Side-chain edits in a minibinder against a carboxymuconolactone decarboxylase family protein

The starting design is an 89-residue minibinder of strands and helices, with no reliably predicted placement on its target, a carboxymuconolactone decarboxylase family protein from Sphingomonadales. All structures and effects on binding here are computed, and are presumably reasonable estimates rather than measurements.

Target sequence: MRLTEPRLAPLGDADLNPDQEAVLAGFRTGGRDYNIFRTFARDPAALKAFLVWGGHVLSNDNPLGARRREIAILRTGFLCKAGYEWARHVPIARHAGMSEAEIAAIKAGAGDPAWDEPDRALLTATDALVTDHFIDDAGWQALCAYFSEAERLALIFTVGQYTMVSMFLNSVGVQLDGDVTLDPDLVPRG

Starting design: DDDDDDDDDVLYSFYIDDGNKYYFYVVLSEGGNFKAKKFTLSESEYDKLRKHFDFEEIFAILYDLAKDKDLDSDEDINKALKKFIKKLK

Backbone model:
């Protein structure tokens, strides 16, 4: 979280045009009426395209599987200082079977002794993608030792997706919904 | 309350169109795993559905179909939806 107030506030029901209403109706029906979607819906065409791709990234069709997907998402959000993304994805990571100790170890990154070799390779590559936008030969070979071609592509796409989400959340100042709390390591800094 | 002992909670849903077809997605949570179910309608099927229901009503119908354990595939749920639409006046 980088801002204490939104630069672009989430749309209220009275402010929705027909395209915005259409794209948001499913979230209201499903009980997932979150600030991220009401803010993103300021561009309803972009939100529609994002939801198709974002739905794939979060689905069982993503070959990383839920646990490793959430490791990459949480690490990306942490490095981007995206407190909203972290807050929304910690419960998902718990449901994927991650312990609180493992979630805390994501903050430390690949160097934490909790990680086995595949998870360390995944975290190392995630850091490279976020900070350098490139996986060097050593990182690529470490991934090849444990991950298929499909899994390595999925890691790149998952990290890219959540880097874009983090840039959006931080720059627009999307504030937390009432059902989650901000991690103290991801508070705005003065 | 409404997130009770059923393990197919709706996380979000939305629709898109490409000018000729209309796609509705329902993304379910199943113990931390996400499952997307896709409904595909022709323009005439979509127009008929919209004549009778607003978007919130449509998503409620799609949510019921997506949760139906007897409908295992996108093909099965699409057949059920199209059968429902054919019965509308």
């Amino acid at each position: 979280m980088r801002l204490t107030e939104p630069r672009l506030a989430p749309l209220g029901d009275a402010d929705l045009n027909p395209d915005q209403e259409a794209v948001l109706a499913g979230f209201r029906t499903g009980g997932r009426d979150y600030n991220i979607f009401r803010t993103f819906a300021r561009d309803p065409a972009a939100l529609k395209a994002f939801l198709v791709w974002g739905g794939h990234v979060l689905s069982n069709d993503n070959p990383l599987g839920a646990r490793r997907r959430e490791i990459a998402i949480l690490r990306t959000g942490f490095l981007c200082k995206a407190g909203y993304e972290w807050a929304r994805h910690v419960p998902i990571a718990r449901h994927a079977g991650m312990s609180e100790a493992e979630i805390a170890a994501i903050k430390a990154g690949a160097g934490d002794p909790a990680w086995d070799e595949p998870d360390r390779a995944l975290l190392t590559a995630t850091d490279a993608l976020v900070t350098d936008h490139f996986i060097d030969d050593a990182g690529w070979q470490a991934l090849c030792a444990y991950f298929s071609e499909a899994e390595r592509l999925a890691l790149i796409f998952t990290v890219g997706q959540y880097t874009m989400v983090s840039m959006f959340l931080n720059s627009v100042g999307v504030q937390l919904d009432g059902d989650v709390t901000l991690d103290p390591d991801l508070v705005p800094r003065g | 309350d409404d997130d009770d002992d059923d393990d197919d909670d709706v996380l979000y849903s939305f629709y898109i169109d490409d000018g000729n077809k209309y796609y509705f997605y329902v993304v379910l949570s199943e113990g931390g795993n996400f499952k997307a179910k896709k409904f595909t309608l022709s323009e005439s099927e979509y127009d008929k559905l919209r004549k009778h229901f607003d978007f919130e009503e449509i998503f409620a119908i799609l949510y019921d179909l997506a949760k139906d354990k007897d409908l295992d595939s996108d093909e099965d749920i699409n057949k059920a939806l199209k059968k429902f639409i054919k019965k509308l006046k």

The first variant changes Phe59 to Tyr in the binder's second helix, where the phenylalanine has no assignable contacts. It is predicted to bind better and becomes the working design. Tyr59 lies against target Ala25, Gly26 and Thr29 and hydrogen-bonds to the backbone of Ala22. The added hydroxyl probably anchors the ring over these small helical residues.

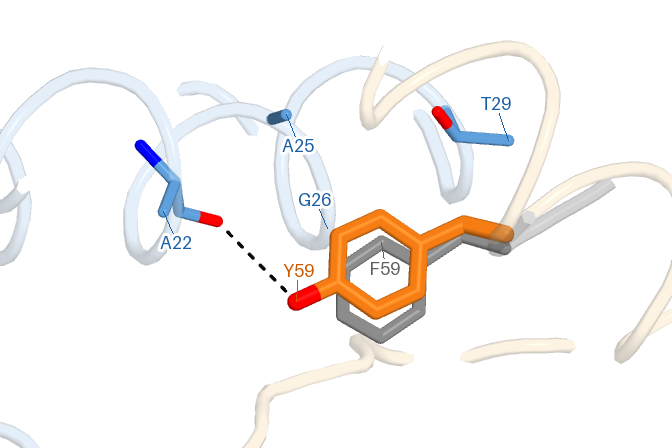
Phe59 to Tyr, with the old side chain gray, the new one orange, and target Ala22, Ala25, Gly26 and Thr29 blue. Dashes in these pictures mark polar contacts in a single prediction; the discussion ignores those that don't recur across predictions.

The next variant combines Tyr12 to His, Ser13 to Ala, Phe55 to Met and Tyr59 to Glu. In the first strand, Tyr12 touches target Phe27 and Leu51, and Ser13 pairs backbones with target Gly26; Phe55 and Tyr59 meet target Ala22. Compared with the working design, it is predicted to be a far weaker binder. Its placement becomes uncertain, plausibly because three aromatic contacts are disturbed together.

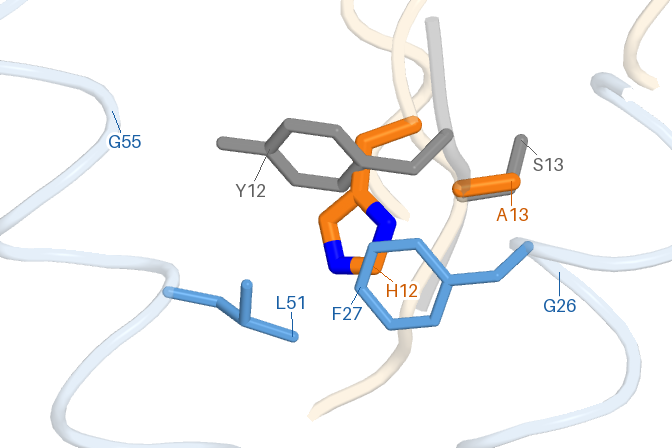
Tyr12 to His and Ser13 to Ala, overlaid on the earlier pose, near target Gly26, Phe27 and Leu51.

Asn33 to Lys replaces a third-strand residue that hydrogen-bonds to target Asn60 and Arg69. The predicted effect is a large reduction in binding, with no dependable pose. Lysine probably cannot reproduce the amide's bonds, and it brings positive charge near the arginine.

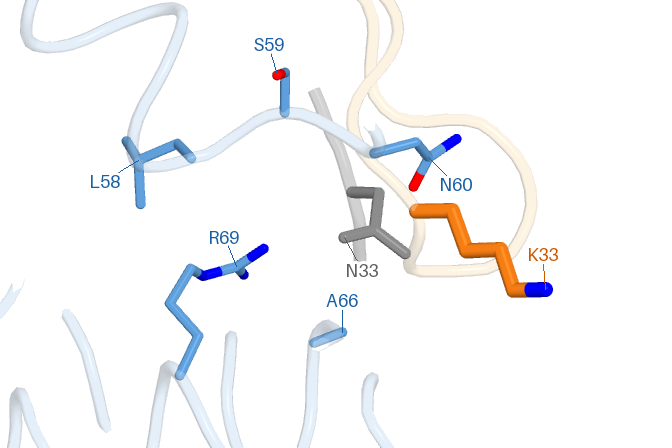
Asn33 to Lys near target Asn60 and Arg69.

Gly32 to Ser accompanies Tyr63 to His. The backbone of loop residue Gly32 bonds to target Arg69, while helical Tyr63 bonds to the backbone of target Gly26 and Gly30. The pair reduces predicted affinity. No clear pose remains, and neither edit can be blamed alone.

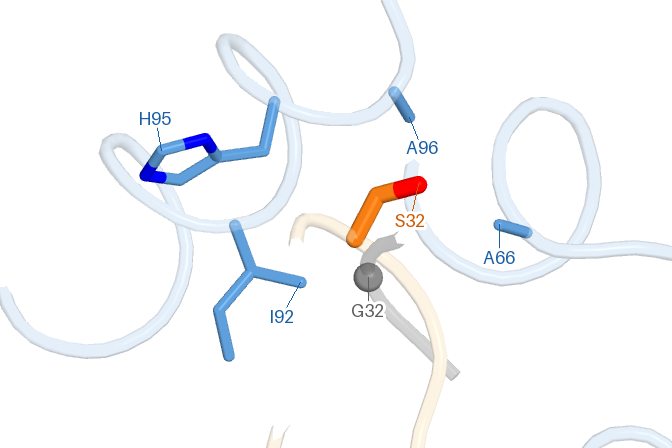
Gly32 to Ser near target Ile92, His95 and Ala96.

Glu56 to Arg and Tyr59 to Ser alter the second helix, where Glu56 forms a salt bridge with target Arg28 and Tyr59 covers the target helix. This variant is expected to bind worse. Arg56 sits near the like-charged target Arg28, and Ser59 touches only target Thr29. Repulsion and lost packing probably outweigh new hydrogen bonds to target Thr29 and Asn60.

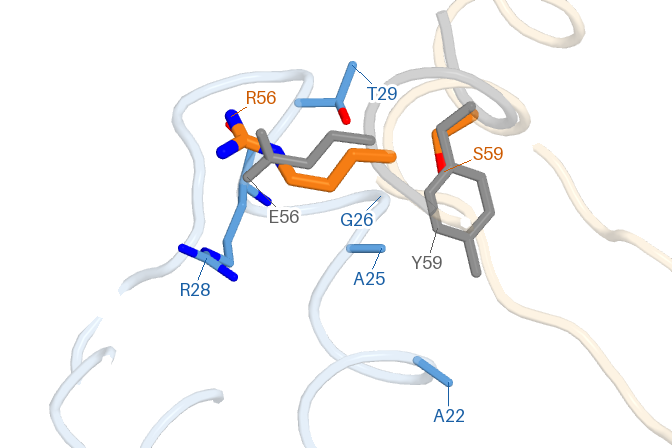
Tyr59 to Ser and Glu56 to Arg near target Ala25, Arg28 and Thr29.

Another variant joins Tyr15 to Phe, Ile16 to Asp, Glu56 to Arg and Tyr63 to Arg. The original residues contact target Ala22, Val52, Arg28 and Gly30, respectively. Built from the working design, it is modelled as much the weaker binder and cannot be placed reliably. Charging a hydrophobic contact and breaking the salt bridge may both contribute.

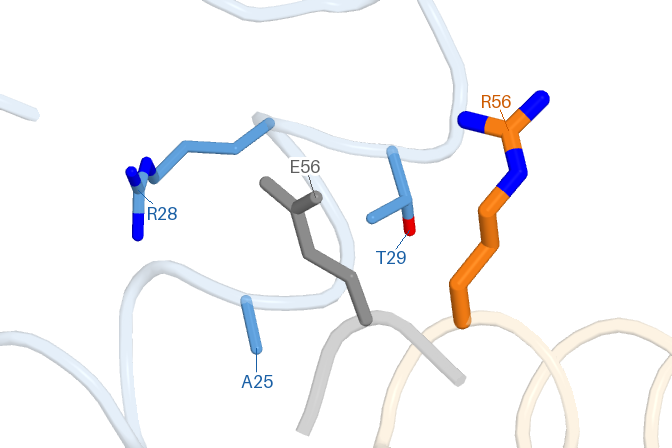
Glu56 to Arg near target Ala25, Arg28 and Thr29.

Ser13 to Leu changes the strand residue paired with target Gly26. The computed effect on binding is about neutral. Leu13 keeps the backbone bond, which needs no particular side chain, and reaches target Thr29, while binder Tyr15 leaves target Ala22. Serine stays.

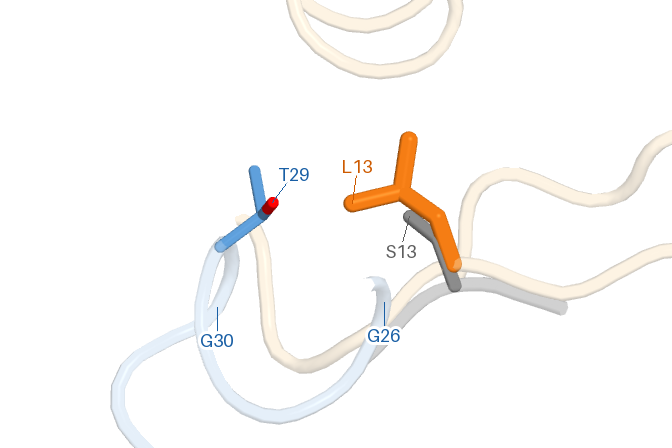
Ser13 to Leu near target Gly26, Thr29 and Gly30.

Gly32 to Ala adds a methyl group to the loop residue bonded to target Arg69. The substitution enhances predicted affinity and is carried forward. Ala32 keeps that bond and also rests against target His95 and Ala96, probably filling space that glycine leaves empty.

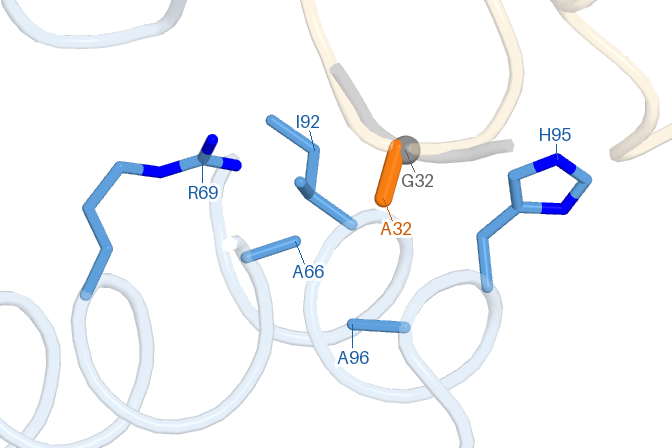
Gly32 to Ala near target Arg69, His95 and Ala96.

Leu11 to Val, Val27 to Met and Ala36 to Met in the strands come with Asn78 to Thr in the third helix. Only Leu11 has a steady partner, target Arg32. The variant is predicted to bind better and becomes the working design. Val11 keeps that partner, Met27 meets target Gly55, Met36 grazes target Leu51 and Gly55, and Thr78 makes no lasting contact. Target Asn60 gains a backbone bond with binder Phe34 and loses bonds to binder Glu30 and Asn33. Long, flexible methionines may suit the surface over a glycine, although no edit is isolated.

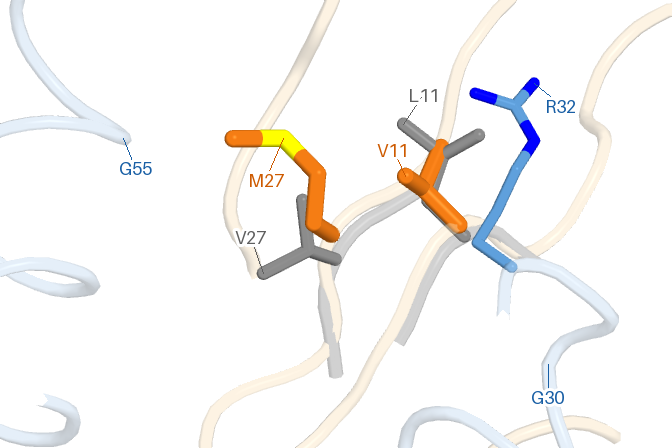
Leu11 to Val and Val27 to Met near target Gly30, Arg32 and Gly55.

Ala32 to Met lengthens a residue that now touches target Ile92, His95 and Ala96 and bonds to Arg69. Relative to the working design, this is the weaker binder in prediction. Met32 reaches target Ala66 but loses Ile92 and the Arg69 bond, suggesting that the loop shifts without adequate compensation.

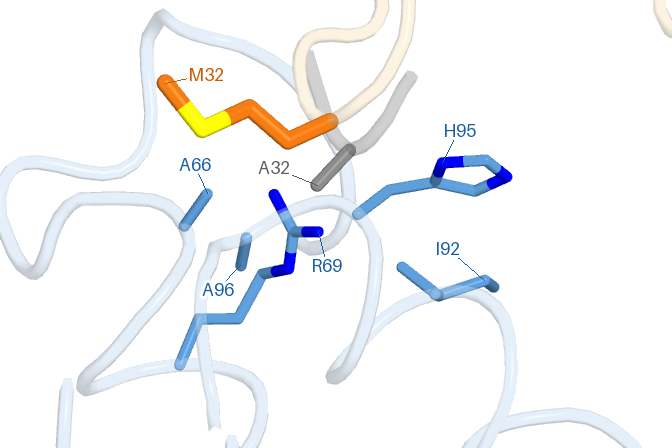
Ala32 to Met near target Ala66, Arg69 and Ile92.

Val11 to Ala, Phe14 to His, Ser29 to Val and Phe34 to Tyr span the strands. Val11 and Ser29 lie by target Arg32, Phe14 on target Leu51 and Val52, and Phe34 on target Leu58, Arg69 and Ile92. The modelled effect is a reduction in binding. His14 loses target Val52, Tyr34 loses target Arg69, and backbone bonds to target Gly26 and Lys48 disappear. More polar rings may suit these largely hydrophobic patches poorly.

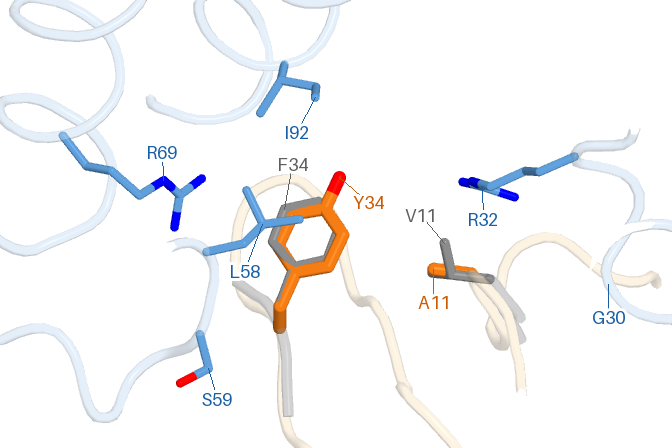
Phe34 to Tyr and Val11 to Ala near target Arg32, Leu58, Arg69 and Ile92.

Phe14 to Tyr adds a hydroxyl to the ring lying on target Leu51 and Val52. The substitution lowers predicted affinity. The ring keeps both partners, but hydrogen bonds from binder Ser13 and Tyr59 are lost, as is the contact of Ile16 with target Lys48. Accommodating the hydroxyl may displace the binder.

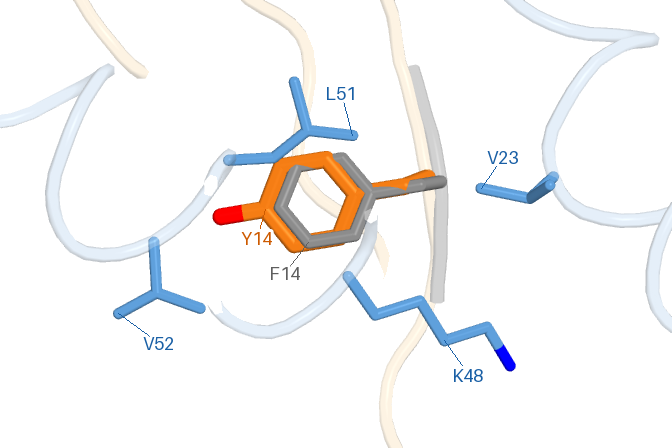
Phe14 to Tyr near target Val23, Lys48, Leu51 and Val52.

Ala32 to Arg returns to the loop beside target Arg69, Ile92, His95 and Ala96. The variant is expected to bind about equally, and alanine stays. The arginine retains only target Ala96, but binder Ser29 bonds to target His95, and Ile16 and Met27 gain packing. These gains may offset the losses, which include backbone bonds to target Gly26 and Lys48.

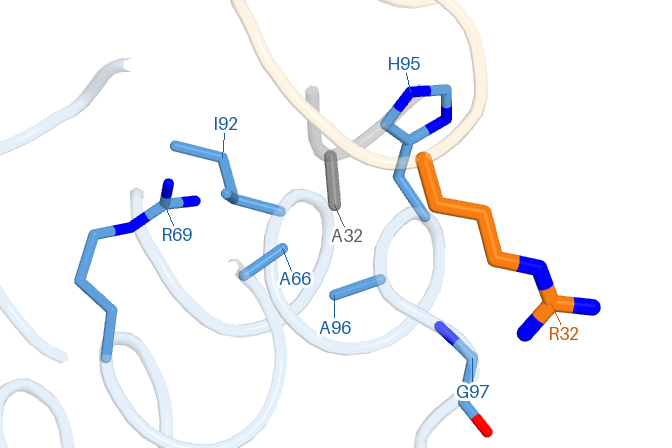
Ala32 to Arg near target Arg69, Ile92, His95 and Ala96.

Val10 to Pro is paired with Tyr63 to Phe. Val10, in the first strand, touches target Gly30, while Tyr63 no longer holds a steady contact. The variant is the stronger binder in prediction and becomes the working design. Pro10 keeps the contact, Phe63 settles on target Thr29 and Gly30, and Phe14 gains target Lys48. Shedding an unengaged hydroxyl or stiffening the strand's start could each help.

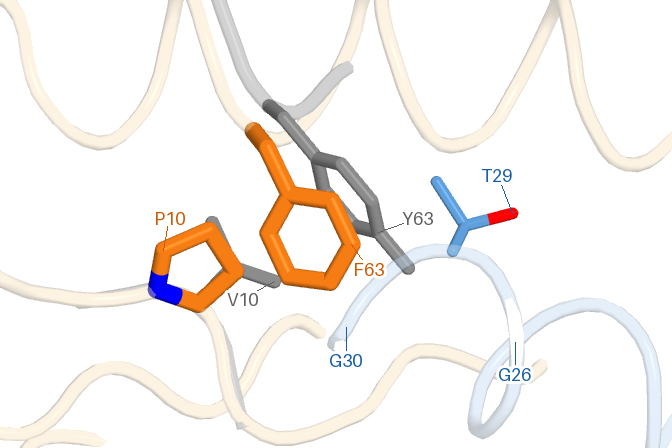
Tyr63 to Phe and Val10 to Pro near target Gly26, Thr29 and Gly30.

Asn33 to Lys recurs, with the asparagine now only brushing target Asn60 and Ala66. The predicted effect is about neutral, and the edit is not kept. Lys33 lightly touches target Asn60. The contrast with its earlier cost probably arises because the asparagine no longer has hydrogen bonds to the target to lose.

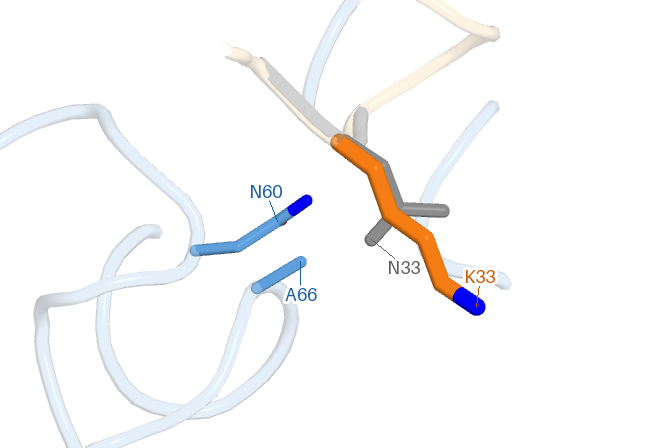
Asn33 to Lys near target Asn60 and Ala66.

Val11 to Leu, Ala32 to Gly and Tyr59 to Phe restore starting residues, alongside Thr40 to Val in the third strand. Val11 touches target Arg32, Ala32 the patch around target His95, and Tyr59 the helix around target Ala25; Thr40 has no steady partner. Together they greatly reduce predicted affinity. Leu11 keeps its contact and Val40 gains none, but Gly32 scarcely reaches the target, and Phe59 packs without the hydrogen bond. The last two changes are the likely causes, since each reverses an individually favorable edit.

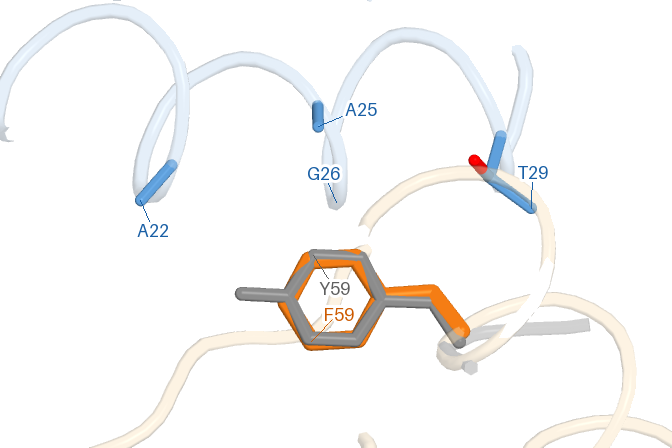
Tyr59 to Phe near target Ala22, Ala25, Gly26 and Thr29.

Asp74 to Asn removes a charge from a third-helix position with no regular target contact. The variant is predicted to bind about equally and is not retained. Asn74 likewise stays off the interface, which probably explains the result.

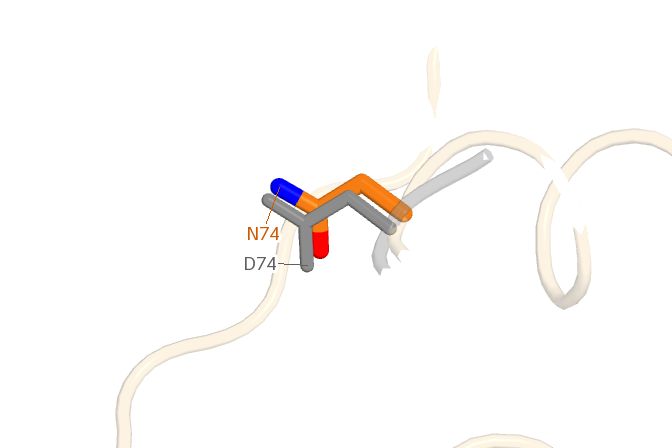
Asp74 to Asn, with no target residue close enough to draw.

Phe55 to Trp enlarges a second-helix ring resting on target Ala22. Against the working design, the variant is modelled as neither stronger nor weaker. Trp55 also reaches target Ala25, apparently to little benefit, and phenylalanine stays.

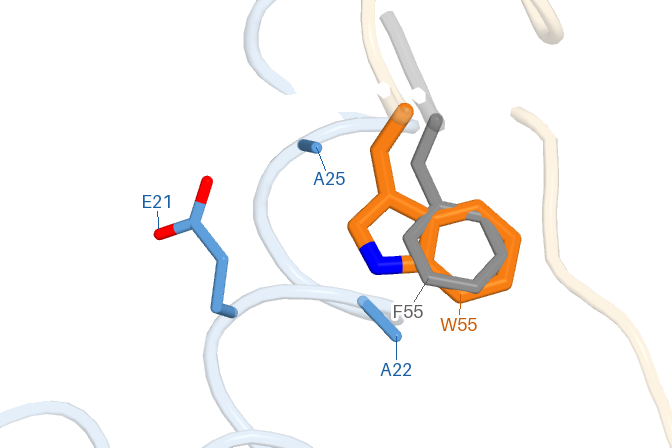
Phe55 to Trp near target Glu21, Ala22 and Ala25.

The best design overall is predicted to bind far better than the start. It carries Val10 to Pro, Leu11 to Val, Val27 to Met, Gly32 to Ala, Ala36 to Met, Phe59 to Tyr, Tyr63 to Phe and Asn78 to Thr.

Final design: DDDDDDDDDPVYSFYIDDGNKYYFYVMLSEGANFKMKKFTLSESEYDKLRKHFDFEEIYAILFDLAKDKDLDSDEDITKALKKFIKKLK

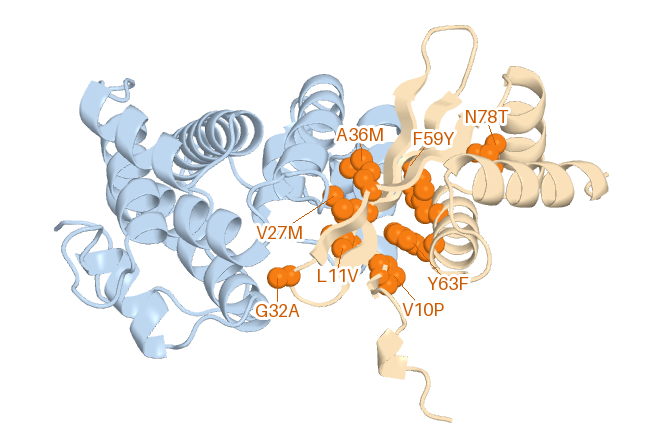
The final complex, with the target pale blue, the binder pale orange, and side chains that differ from the start as orange spheres.

The predictions favor a binder that covers the target helix from Ala22 to Gly30 with aromatic rings at binder positions 55, 59 and 63. Tyrosine is preferred at 59, where it bonds to the target backbone, and nearby Glu56 complements target Arg28. In the strands, Tyr12, Phe14 and Phe34 cover hydrophobic target residues Phe27, Leu51, Val52, Leu58 and Ile92, while methionines at 27 and 36 reach target Gly55. Alanine suits binder position 32, and the backbone at 13, 15, 32 and 34 supplies hydrogen bonds.

The predictions disfavor a more polar ring at binder position 14, glycine or methionine at 32, and loss of the tyrosine at 59. Arginine at 56 also appears unfavorable, though it is seen only alongside other edits. Lysine at 33 is tolerated only in the design where asparagine no longer hydrogen-bonds to the target.